Reading a binding site on ThiS, one replacement at a time

How does an antibody hold a small protein whose exposed surface is part greasy and part polar? The site considered here sets aromatic rings and small nonpolar side chains beside loops that offer polar groups and bare backbone. A binder has to cover the greasy part without leaving polar groups unsatisfied, and its side chains must fit the space available. The target is the sulfur carrier protein ThiS from Burkholderiales, which carries sulfur for the synthesis of thiamin. The binder is an antibody Fv, made of a heavy chain (VH) and a light chain (VL).

Target, ThiS: MKQITVNGEPRDVAEGTTLAQLVEALGQAPQALATAVNGEFIARDARATVHLAEGDAVFTFQPITGG
Starting binder, VH then VL: VH: QVQLVQSGAELKKPGSSVKVSCKASGYIISKHIINWVKQAPGQGLEWIGRIFAAIGVIHYNQDFKDKATLTVDKSTNTAYMELSSLRSEDTAVYYCARIRGLGIADWGQGTLVTVSS VL: DIQMTQSPSTLSASVGDRVTITCKASENVGTSLSWYQQKPGKAPKLLIYGNKKLDTGVPSRFSGSGSGTDFTLTISSLQPDDFATYYCGQANQTSTTFGQGTKVEVK

Modelled complex:
């Protein structure tokens, strides 16, 4: 298990977890989120290529308020 | 080489405004979170706000929401902070800086703004 | 708002001393704490992020420990280059907060 943060809160993820898998596990629609890893914007179509490492900081943003 | 270069020192009168620039080289500034930090003479670090231009998100310290305006010009790869209605308490060095991980890693050299009558 | 309180405010030390600086958060910040070094006339320099990870080029005599609300920066054997002011800081989704700073000066 690796420990990351999501929006500043600790979270454990399995070895080899991608950003795409993390977003799915958060239970929100992938297209409704914008994401950054370690301060850098990661586009939705690139999330599957980003492997999370120990200590990574993930931020999510909802650019449109759910209606 | 990755760096942030800020505009030069400013001497201002009370009631005026100032716009401090922060130009990135070695990366696309709008794809990164850029923080602005105030340090008054002899004082600690005070966070002003941050801008994440790629997604149009700006967060302000509540104490600065009526003082500072953060923008990014993507065509010149430059972040800006404008301070309005300057007062003597606004005299400080102002830094821009990029987040790397959970830390603020790449700091500009600072811009001294002096407000005096 | 999260408040970060550092102690001590000033610390006198000699080369070779073990130096410990503490930082307390008003609420749980997990492992999102960073440490910064600043020398007069210079921009702050990131030393440690994610509570314990050394930034590139930072000497191994620096270490971070703690989690949740209580954090410590340790310099195992103080060197002449280490006389400076140190800040802790944390970032969450919407804000960043710094401690008030700890000045490490020559005894």
């Amino acid at each position: 298990m690796k420990q990351i943060t999501v929006n500043g809160e600790p979270r454990d993820v399995a070895e080899g977890t991608t950003l795409a898998q993390l977003v799915e596990a958060l239970g929100q629609a992938p297209q409704a989120l914008a994401t950054a890893v370690n301060g850098e914007f990661i586009a939705r179509d690139a999330r599957a290529t980003v492997h999370l490492a120990e200590g990574d900081a993930v931020f999510t943003f909802q650019p449109i308020t759910g209606g | 080489q990755v760096q942030l270069v800020q505009s030069g020192a400013e001497l201002k009168k009370p009631g005026s405004s100032v716009k401090v620039s922060c130009k990135a080289s070695g990366y696309i500034i709008s794809k990164h979170i850029i923080n602005w930090v105030k340090q008054a003479p002899g004082q600690g670090l005070e966070w002003i706000g941050r801008i994440f231009a790629a997604i149009g998100v700006i967060h302000y310290n509540q104490d600065f929401k009526d003082k500072a305006t953060l923008t990014v010009d993507k065509s010149t790869n430059t972040a800006y902070m404008e301070l309005s209605s300057l007062r003597s308490e606004d005299t400080a060095v102002y830094y821009c800086a990029r987040i790397r991980g959970l830390g603020i890693a790449d700091w500009g050299q600072g811009t001294l703004v002096t407000v005096s009558s | 708002d999260i408040q970060m309180t550092q102690s001590p405010s000033t610390l006198s030390a000699s080369v070779g001393d073990r130096v410990t600086i503490t930082c307390k958060a008003s609420e749980n910040v997990g492992t999102s704490l960073s440490w910064y070094q600043q020398k007069p006339g210079k921009a702050p320099k990131l030393l440690i992020y994610g509570n314990k990870k050394l930034d590139t080029g930072v000497p191994s005599r620096f270490s971070g420990s703690g989690s949740g609300t209580d954090f410590t920066l340790t310099i195992s054997s103080l060197q002449p280059d280490d006389f400076a002011t140190y800040y802790c800081g944390q970032a969450n989704q919407t804000s960043t907060t710094f401690g008030q700073g700890t000045k490490v000066e020559v005894k």

Residues are numbered straight along each chain, not by an antibody scheme. On the target, Ala34, Ala36, Phe59, Thr60 and Phe61 lie in strands, as do Gln3, Thr5, Glu9 and Pro10. Asn7, Gly8, Asn38, Gly39, Glu40, Phe41, Gly55, Asp56 and Ala57 lie in loops. All structures and binding effects described here are computed predictions; none has been measured in a laboratory.

Each step tries one replacement on the reference, meaning the best design so far. A replacement that does better becomes part of the reference, and any other is dropped.

Q: What happens when a small polar residue in the first VL loop becomes a greasy one? The replacement is VL p.Thr31Leu, in CDR-L1. The starting design has no trustworthy modelled placement on the target, so the contacts of Thr31 cannot be stated.

A: The new design is expected to be a stronger binder, and it becomes the reference. Leu31 now rests against target Thr5 and Pro10, and its backbone hydrogen-bonds with the backbone of Gly8. A likely reason is that leucine's nonpolar side chain suits the surface of Pro10 better than threonine's hydroxyl does.

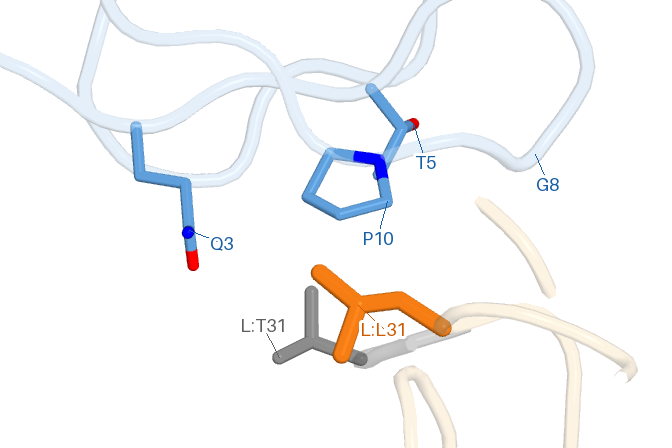
VL p.Thr31Leu near target Gln3, Thr5, Gly8 and Pro10, with the old side chain gray, the new one orange and the target blue. Each close-up shows one of several predicted models, with close polar atoms joined by dashes; the text follows the consensus of the predictions, so the two can differ.

Q: Can an aromatic ring in CDR-H2 take on a hydroxyl? The replacement is VH p.Phe52Tyr. In the reference, Phe52 lies against target Ala36, Phe41 and Phe61, a wholly nonpolar set of neighbours.

A: This step is predicted to impair binding, so Phe52 stays. The model no longer places the binder reliably, and no new contacts can be described. Tyrosine's added polar group may be unwelcome in such greasy surroundings.

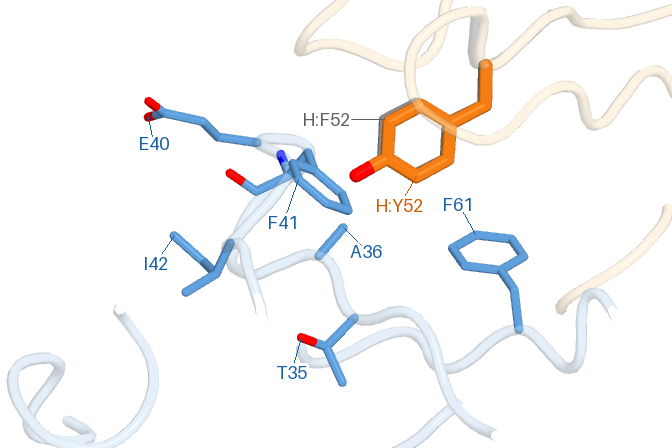
VH p.Phe52Tyr near target Thr35, Ala36, Glu40, Phe41, Ile42 and Phe61.

Q: Does a glycine in CDR-H3 gain from a side chain? The replacement is VH p.Gly101Leu. Gly101 has no side chain to offer, but its backbone hydrogen-bonds with the backbone of target Asn38.

A: Predicted binding is essentially unchanged, and the reference keeps Gly101. Leu101 touches Asn38 with its side chain, but the backbone hydrogen bond is no longer seen. The gain and the loss may roughly cancel.

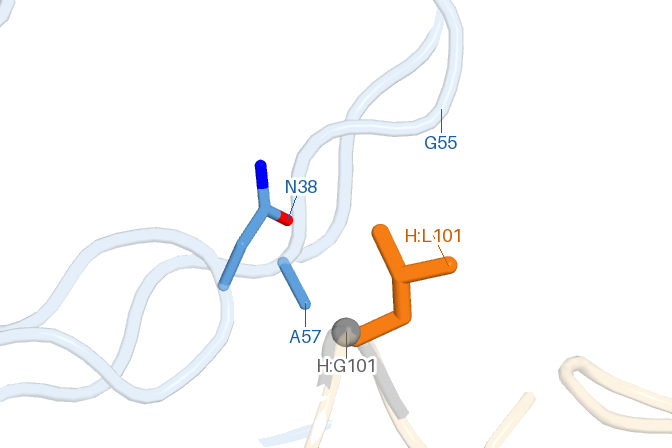
VH p.Gly101Leu near target Asn38, Gly55 and Ala57.

Q: Would a ring serve better than a branched aliphatic chain elsewhere in CDR-H2? The replacement is VH p.Ile55Phe. Ile55 sits against target Ala34, Phe41 and Phe61.

A: The variant is expected to be a weaker binder, and Ile55 is kept. Here too the model gives no dependable placement, so the contacts cannot show why. Phenylalanine is nonpolar like isoleucine but larger, so lack of room is one possible cause.

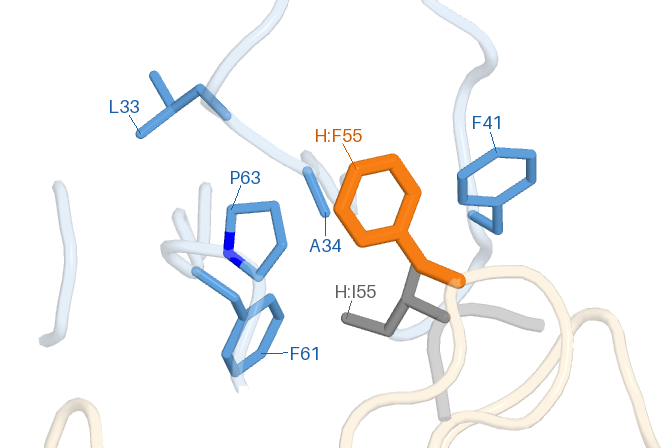
VH p.Ile55Phe near target Leu33, Ala34, Phe41, Phe61 and Pro63.

Q: Is a side-chain hydrogen bond worth keeping in CDR-L3? The replacement is VL p.Gln93Leu. Gln93 lies against target Asn7, and its side chain hydrogen-bonds to the backbone of Thr60.

A: Losing that bond does no harm in the prediction: the step is predicted to improve binding, and Leu93 joins the reference. Leu93 still touches Asn7. Perhaps leucine, having no polar amide to strip of water, pays less to sit at the interface.

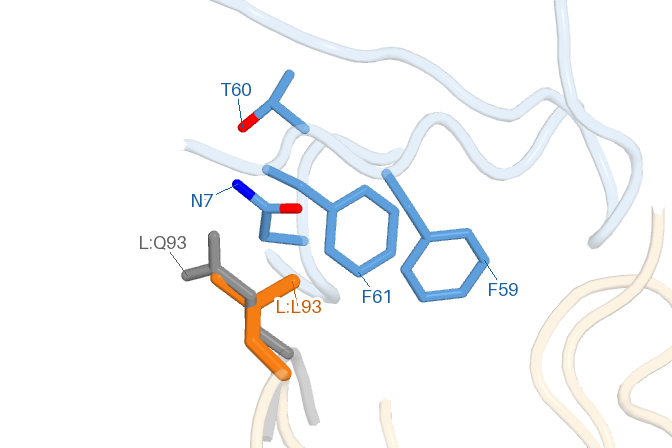
VL p.Gln93Leu near target Asn7, Phe59, Thr60 and Phe61.

Q: What if the ring at VH 52 is made larger instead of more polar? The replacement is VH p.Phe52Trp. Phe52 again covers target Ala36, Phe41 and Phe61.

A: Binding is predicted to be impaired, and the reference is unchanged. Trp52 reaches Ala34, Thr35, Ala36 and Phe41 but gives up Phe61, while VH Leu102 picks up a contact with Phe59. The list of contacts is no shorter, so tryptophan's extra bulk may cost more in fit than it gains in surface.

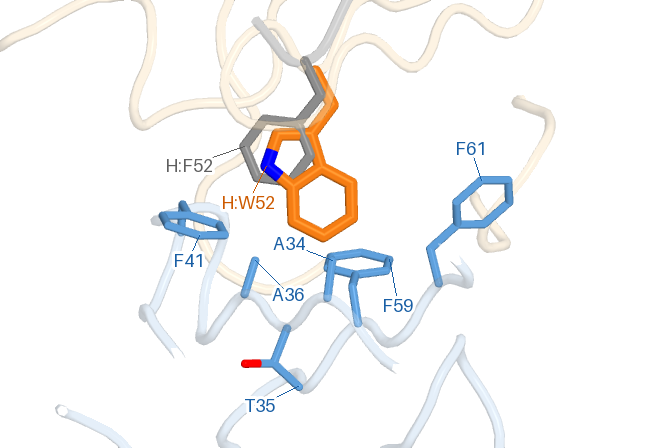
VH p.Phe52Trp near target Ala34, Thr35, Ala36, Phe41, Phe59 and Phe61.

Q: Can VH position 101 use an aromatic side chain? The replacement is VH p.Gly101Tyr. The glycine contributes its backbone hydrogen bond with the backbone of target Asn38.

A: This step is predicted to boost binding by a large margin, and Tyr101 enters the reference. The backbone bond to Asn38 remains, and the side chain now covers Asn38 as well. Leucine at this position gained the side-chain contact without the bond; the tyrosine has both, and its large, partly polar ring probably suits a polar asparagine.

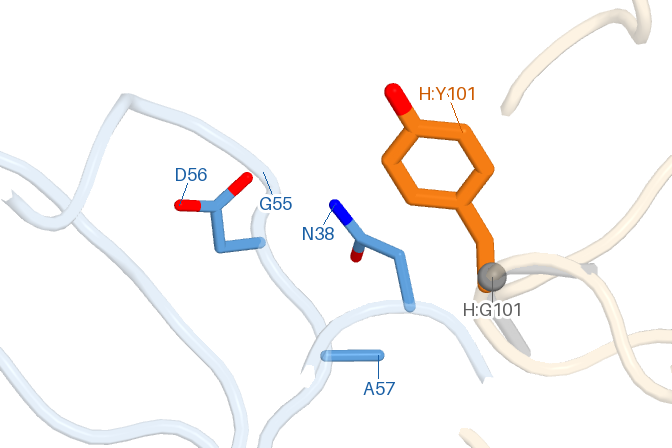
VH p.Gly101Tyr near target Asn38, Gly55, Asp56 and Ala57.

Q: Does the glycine next to VL Leu31 leave a gap worth filling? The replacement is VL p.Gly30Tyr, in CDR-L1. Gly30 only grazes target Gly8 and Glu9.

A: No real difference is predicted, and Gly30 stays. Tyr30 lies against Glu9, but the added contact seems to bring no net benefit, perhaps because it is made to a charged residue that also does well in water.

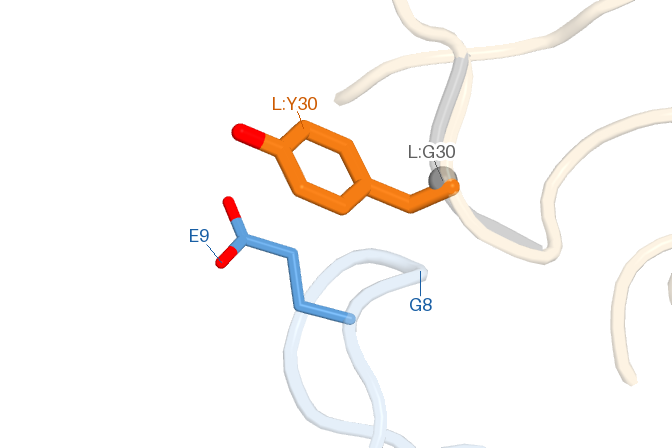
VL p.Gly30Tyr near target Gly8 and Glu9.

Q: If leucine is accepted at VL 93, is a larger nonpolar residue accepted too? The replacement is VL p.Leu93Phe. In the current reference, Leu93 makes only a light contact with target Asn7.

A: The phenylalanine version is expected to be a weaker binder, so Leu93 is retained. Phe93 presses more fully on Asn7, so the contacts do not explain the loss. The ring's extra size may be hard to accommodate.

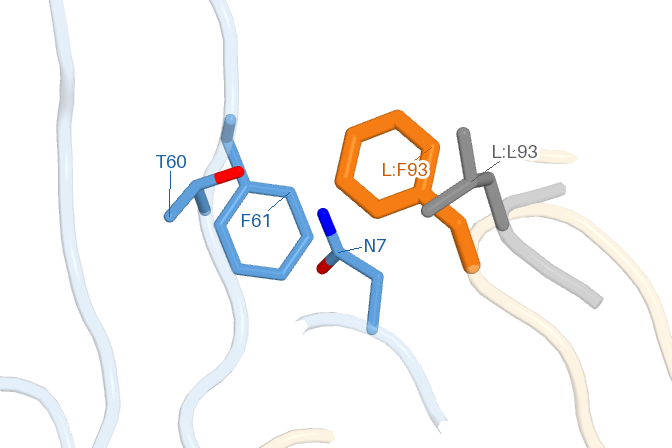
VL p.Leu93Phe near target Asn7, Thr60 and Phe61.

Q: And at VL 31, can a ring replace the leucine? The replacement is VL p.Leu31Phe. Leu31 touches target Thr5 and Pro10 and makes its backbone hydrogen bond with Gly8.

A: It is predicted to diminish binding, and Leu31 remains in the reference. Phe31 keeps all of those contacts and adds Gln3, so the contact list gives no reason for the result. A poorer fit for the bulkier ring is a possibility.

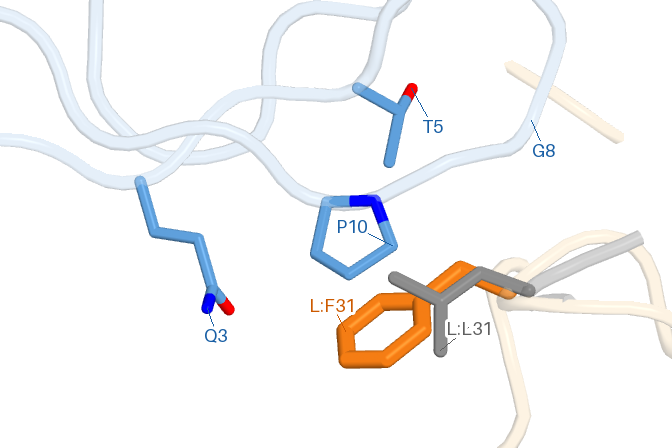
VL p.Leu31Phe near target Gln3, Thr5, Gly8 and Pro10.

Q: How much does the lysine in CDR-H1 matter if its backbone does the bonding? The replacement is VH p.Lys31Pro. The backbone of Lys31 hydrogen-bonds with the backbone of target Phe41.

A: A much weaker binder is expected, and Lys31 stays. The hydrogen bond to Phe41 is still present with proline, so the contacts do not account for so large a drop. What is certainly lost is a long, positively charged side chain, which may matter here.

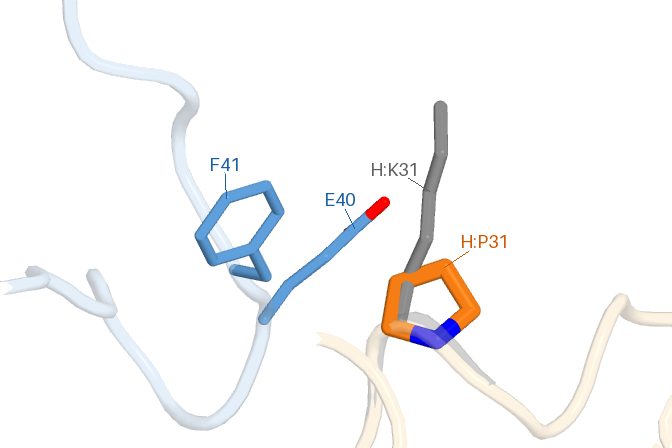
VH p.Lys31Pro near target Glu40 and Phe41.

Q: Would a flexible polar side chain do more at VL 30 than the tyrosine did? The replacement is VL p.Gly30Gln. Gly30 still has only slight contact with target Gly8 and Glu9.

A: Predicted binding holds level, and the reference keeps its glycine. Gln30 rests against Glu9, with no hydrogen bond seen. A polar chain touching a charged residue probably gains little over the water it displaces.

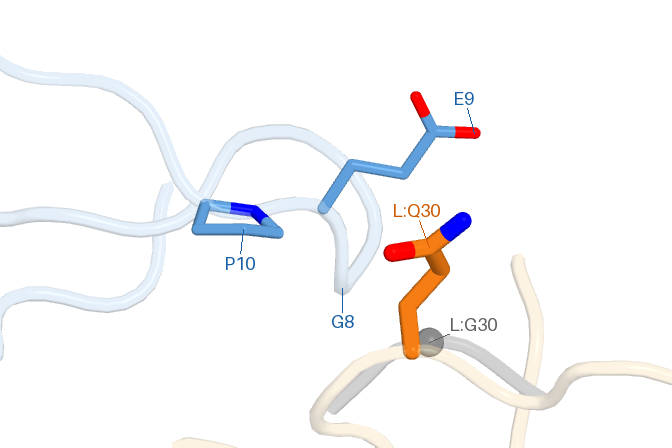
VL p.Gly30Gln near target Gly8, Glu9 and Pro10.

Q: Can a small hydroxyl-bearing residue stand in for the tyrosine at VH 101? The replacement is VH p.Tyr101Thr. Tyr101 covers target Asn38 and hydrogen-bonds with it, backbone to backbone.

A: This step is predicted to impair binding severely, and Tyr101 is kept. Thr101 only skims Asn38, Ala57 and Phe59, and the bond to Asn38 disappears. VH Ile33 gains a backbone hydrogen bond with Gly39, which evidently does not make up for it. Threonine is probably too small to replace the ring's contact.

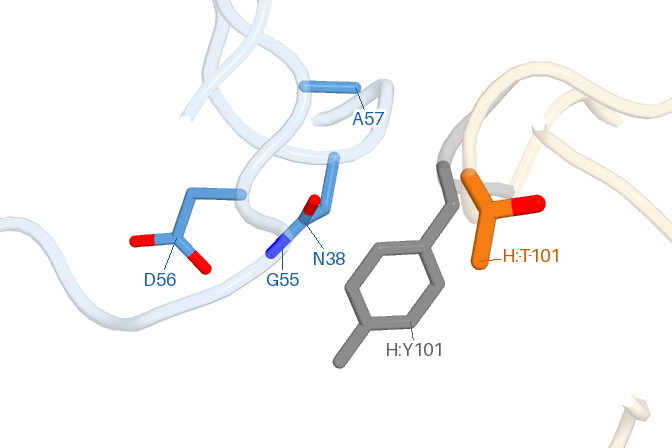
VH p.Tyr101Thr near target Asn38, Gly55, Asp56 and Ala57.

Q: Is there something better than isoleucine in the middle of CDR-H1? The replacement is VH p.Ile33Met. Ile33 lightly touches target Gly39 and Phe61.

A: The methionine design is expected to be a stronger binder and becomes the reference. Met33 lies firmly against Gly39 and Phe59, although VH Ile99 loses its contact with Gly39. Methionine's longer, flexible nonpolar chain may simply reach this surface better.

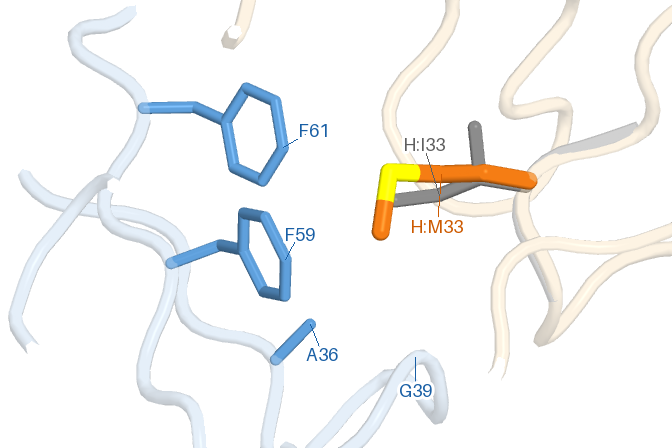
VH p.Ile33Met near target Ala36, Gly39, Phe59 and Phe61.

Q: Does the largest side chain of all find a use at VL 30? The replacement is VL p.Gly30Trp. As before, the glycine barely meets target Gly8 and Glu9.

A: No change worth the name is predicted, and Gly30 remains. Trp30 covers both Glu9 and Pro10, yet this extra contact is not rewarded. Any gain from it may be offset by the cost of holding a large side chain in place.

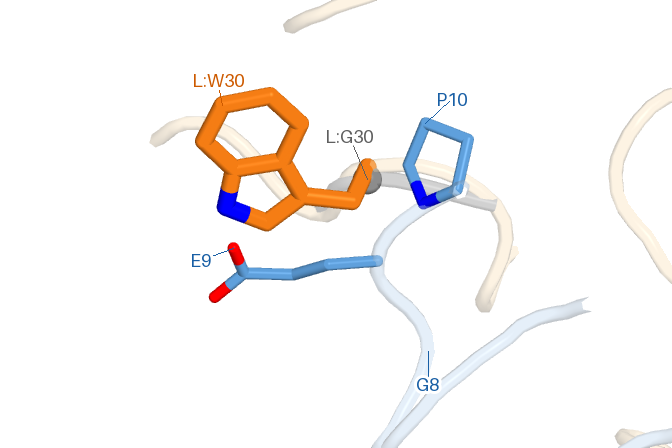
VL p.Gly30Trp near target Gly8, Glu9 and Pro10.

Q: What is left of VH 101 if the side chain is cut back to a methyl group? The replacement is VH p.Tyr101Ala. The tyrosine provides both its cover over target Asn38 and the backbone bond there.

A: Binding is predicted to diminish greatly, and Tyr101 stays in place. Ala101 keeps the backbone hydrogen bond but loses the side-chain contact, and VH Leu102 no longer touches Phe59. This suggests that the bond alone is not enough and that the large side chain matters.

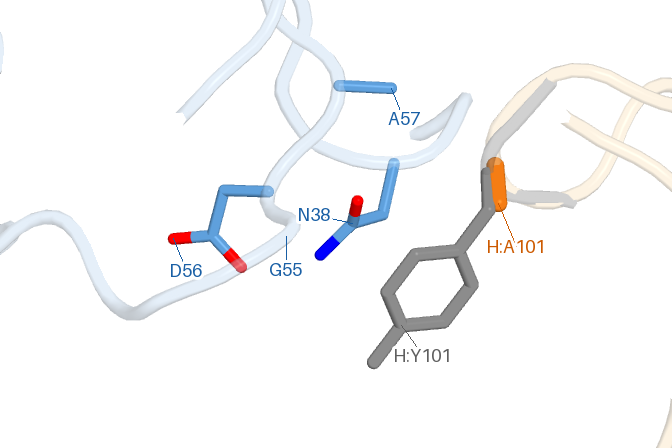
VH p.Tyr101Ala near target Asn38, Gly55, Asp56 and Ala57.

Q: Can opposite charge succeed at VL 30? The replacement is VL p.Gly30Lys. Gly30 makes its usual faint contact with target Gly8 and Glu9.

A: Predicted binding stays about the same, and the glycine is retained. Lys30 does form a salt bridge with Glu9, along with side-chain contact. The attraction is probably offset by the cost of drawing two charged groups out of water.

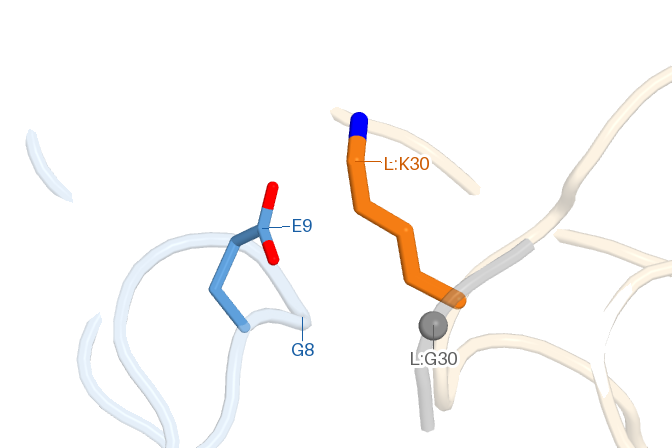
VL p.Gly30Lys near target Gly8 and Glu9.

Q: Which design stands at the end?

A: The overall best is the reference carrying VL p.Thr31Leu + VL p.Gln93Leu + VH p.Gly101Tyr + VH p.Ile33Met. It is predicted to bind far better than the start, and its modelled interface is a confident one.

Final binder, VH then VL: VH: QVQLVQSGAELKKPGSSVKVSCKASGYIISKHMINWVKQAPGQGLEWIGRIFAAIGVIHYNQDFKDKATLTVDKSTNTAYMELSSLRSEDTAVYYCARIRYLGIADWGQGTLVTVSS VL: DIQMTQSPSTLSASVGDRVTITCKASENVGLSLSWYQQKPGKAPKLLIYGNKKLDTGVPSRFSGSGSGTDFTLTISSLQPDDFATYYCGQANLTSTTFGQGTKVEVK

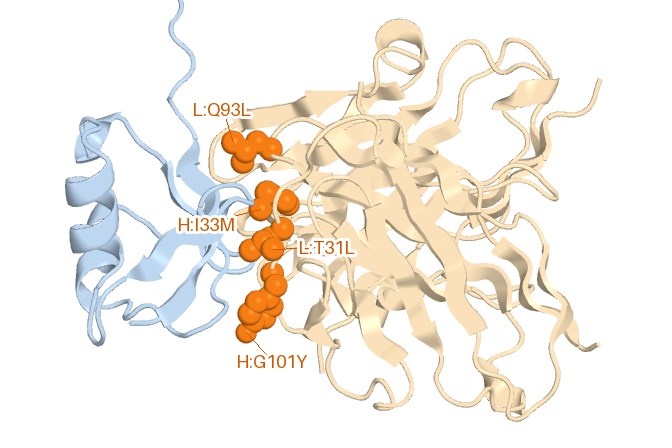
The whole final complex, with the target pale blue, the binder pale orange and the side chains that differ from the start shown as orange spheres.

Q: What does this target want from a binder?

A: The predictions favor a nonpolar core from VH that is matched in size. Phe52 and Ile55 cover Ala34, Ala36, Phe41 and Phe61 on the target. Tyrosine and tryptophan at 52, and phenylalanine at 55, all come out worse, so enlarging these residues or adding polarity is best avoided. Met33 and Leu102 both reach Phe59, and at 33 the long, flexible methionine is preferred to isoleucine.

At VH 101 the predictions favor tyrosine, which covers Asn38 while the backbone bonds to it. Glycine and alanine keep that bond without the cover, leucine gives cover without the bond, and threonine does neither well; none of them matches tyrosine. At VH 31 lysine is much preferred to proline, for reasons the contacts leave open. VH His32, whose side chain hydrogen-bonds to the backbone of Gly39, was never varied, so its importance is unknown.

From VL, the predictions favor medium-sized nonpolar residues. Leucine at 31 meets Thr5 and Pro10, and leucine at 93 meets Asn7, Phe59 and Phe61 in the final model. Each is preferred both to the polar residue it replaced and to phenylalanine. VL 30 appears indifferent: aromatic, polar and charged side chains all touch Glu9 there without predicted gain. The broader lesson is that added contacts, or even a salt bridge, do not by themselves promise a better design; fit and surroundings appear to matter as well.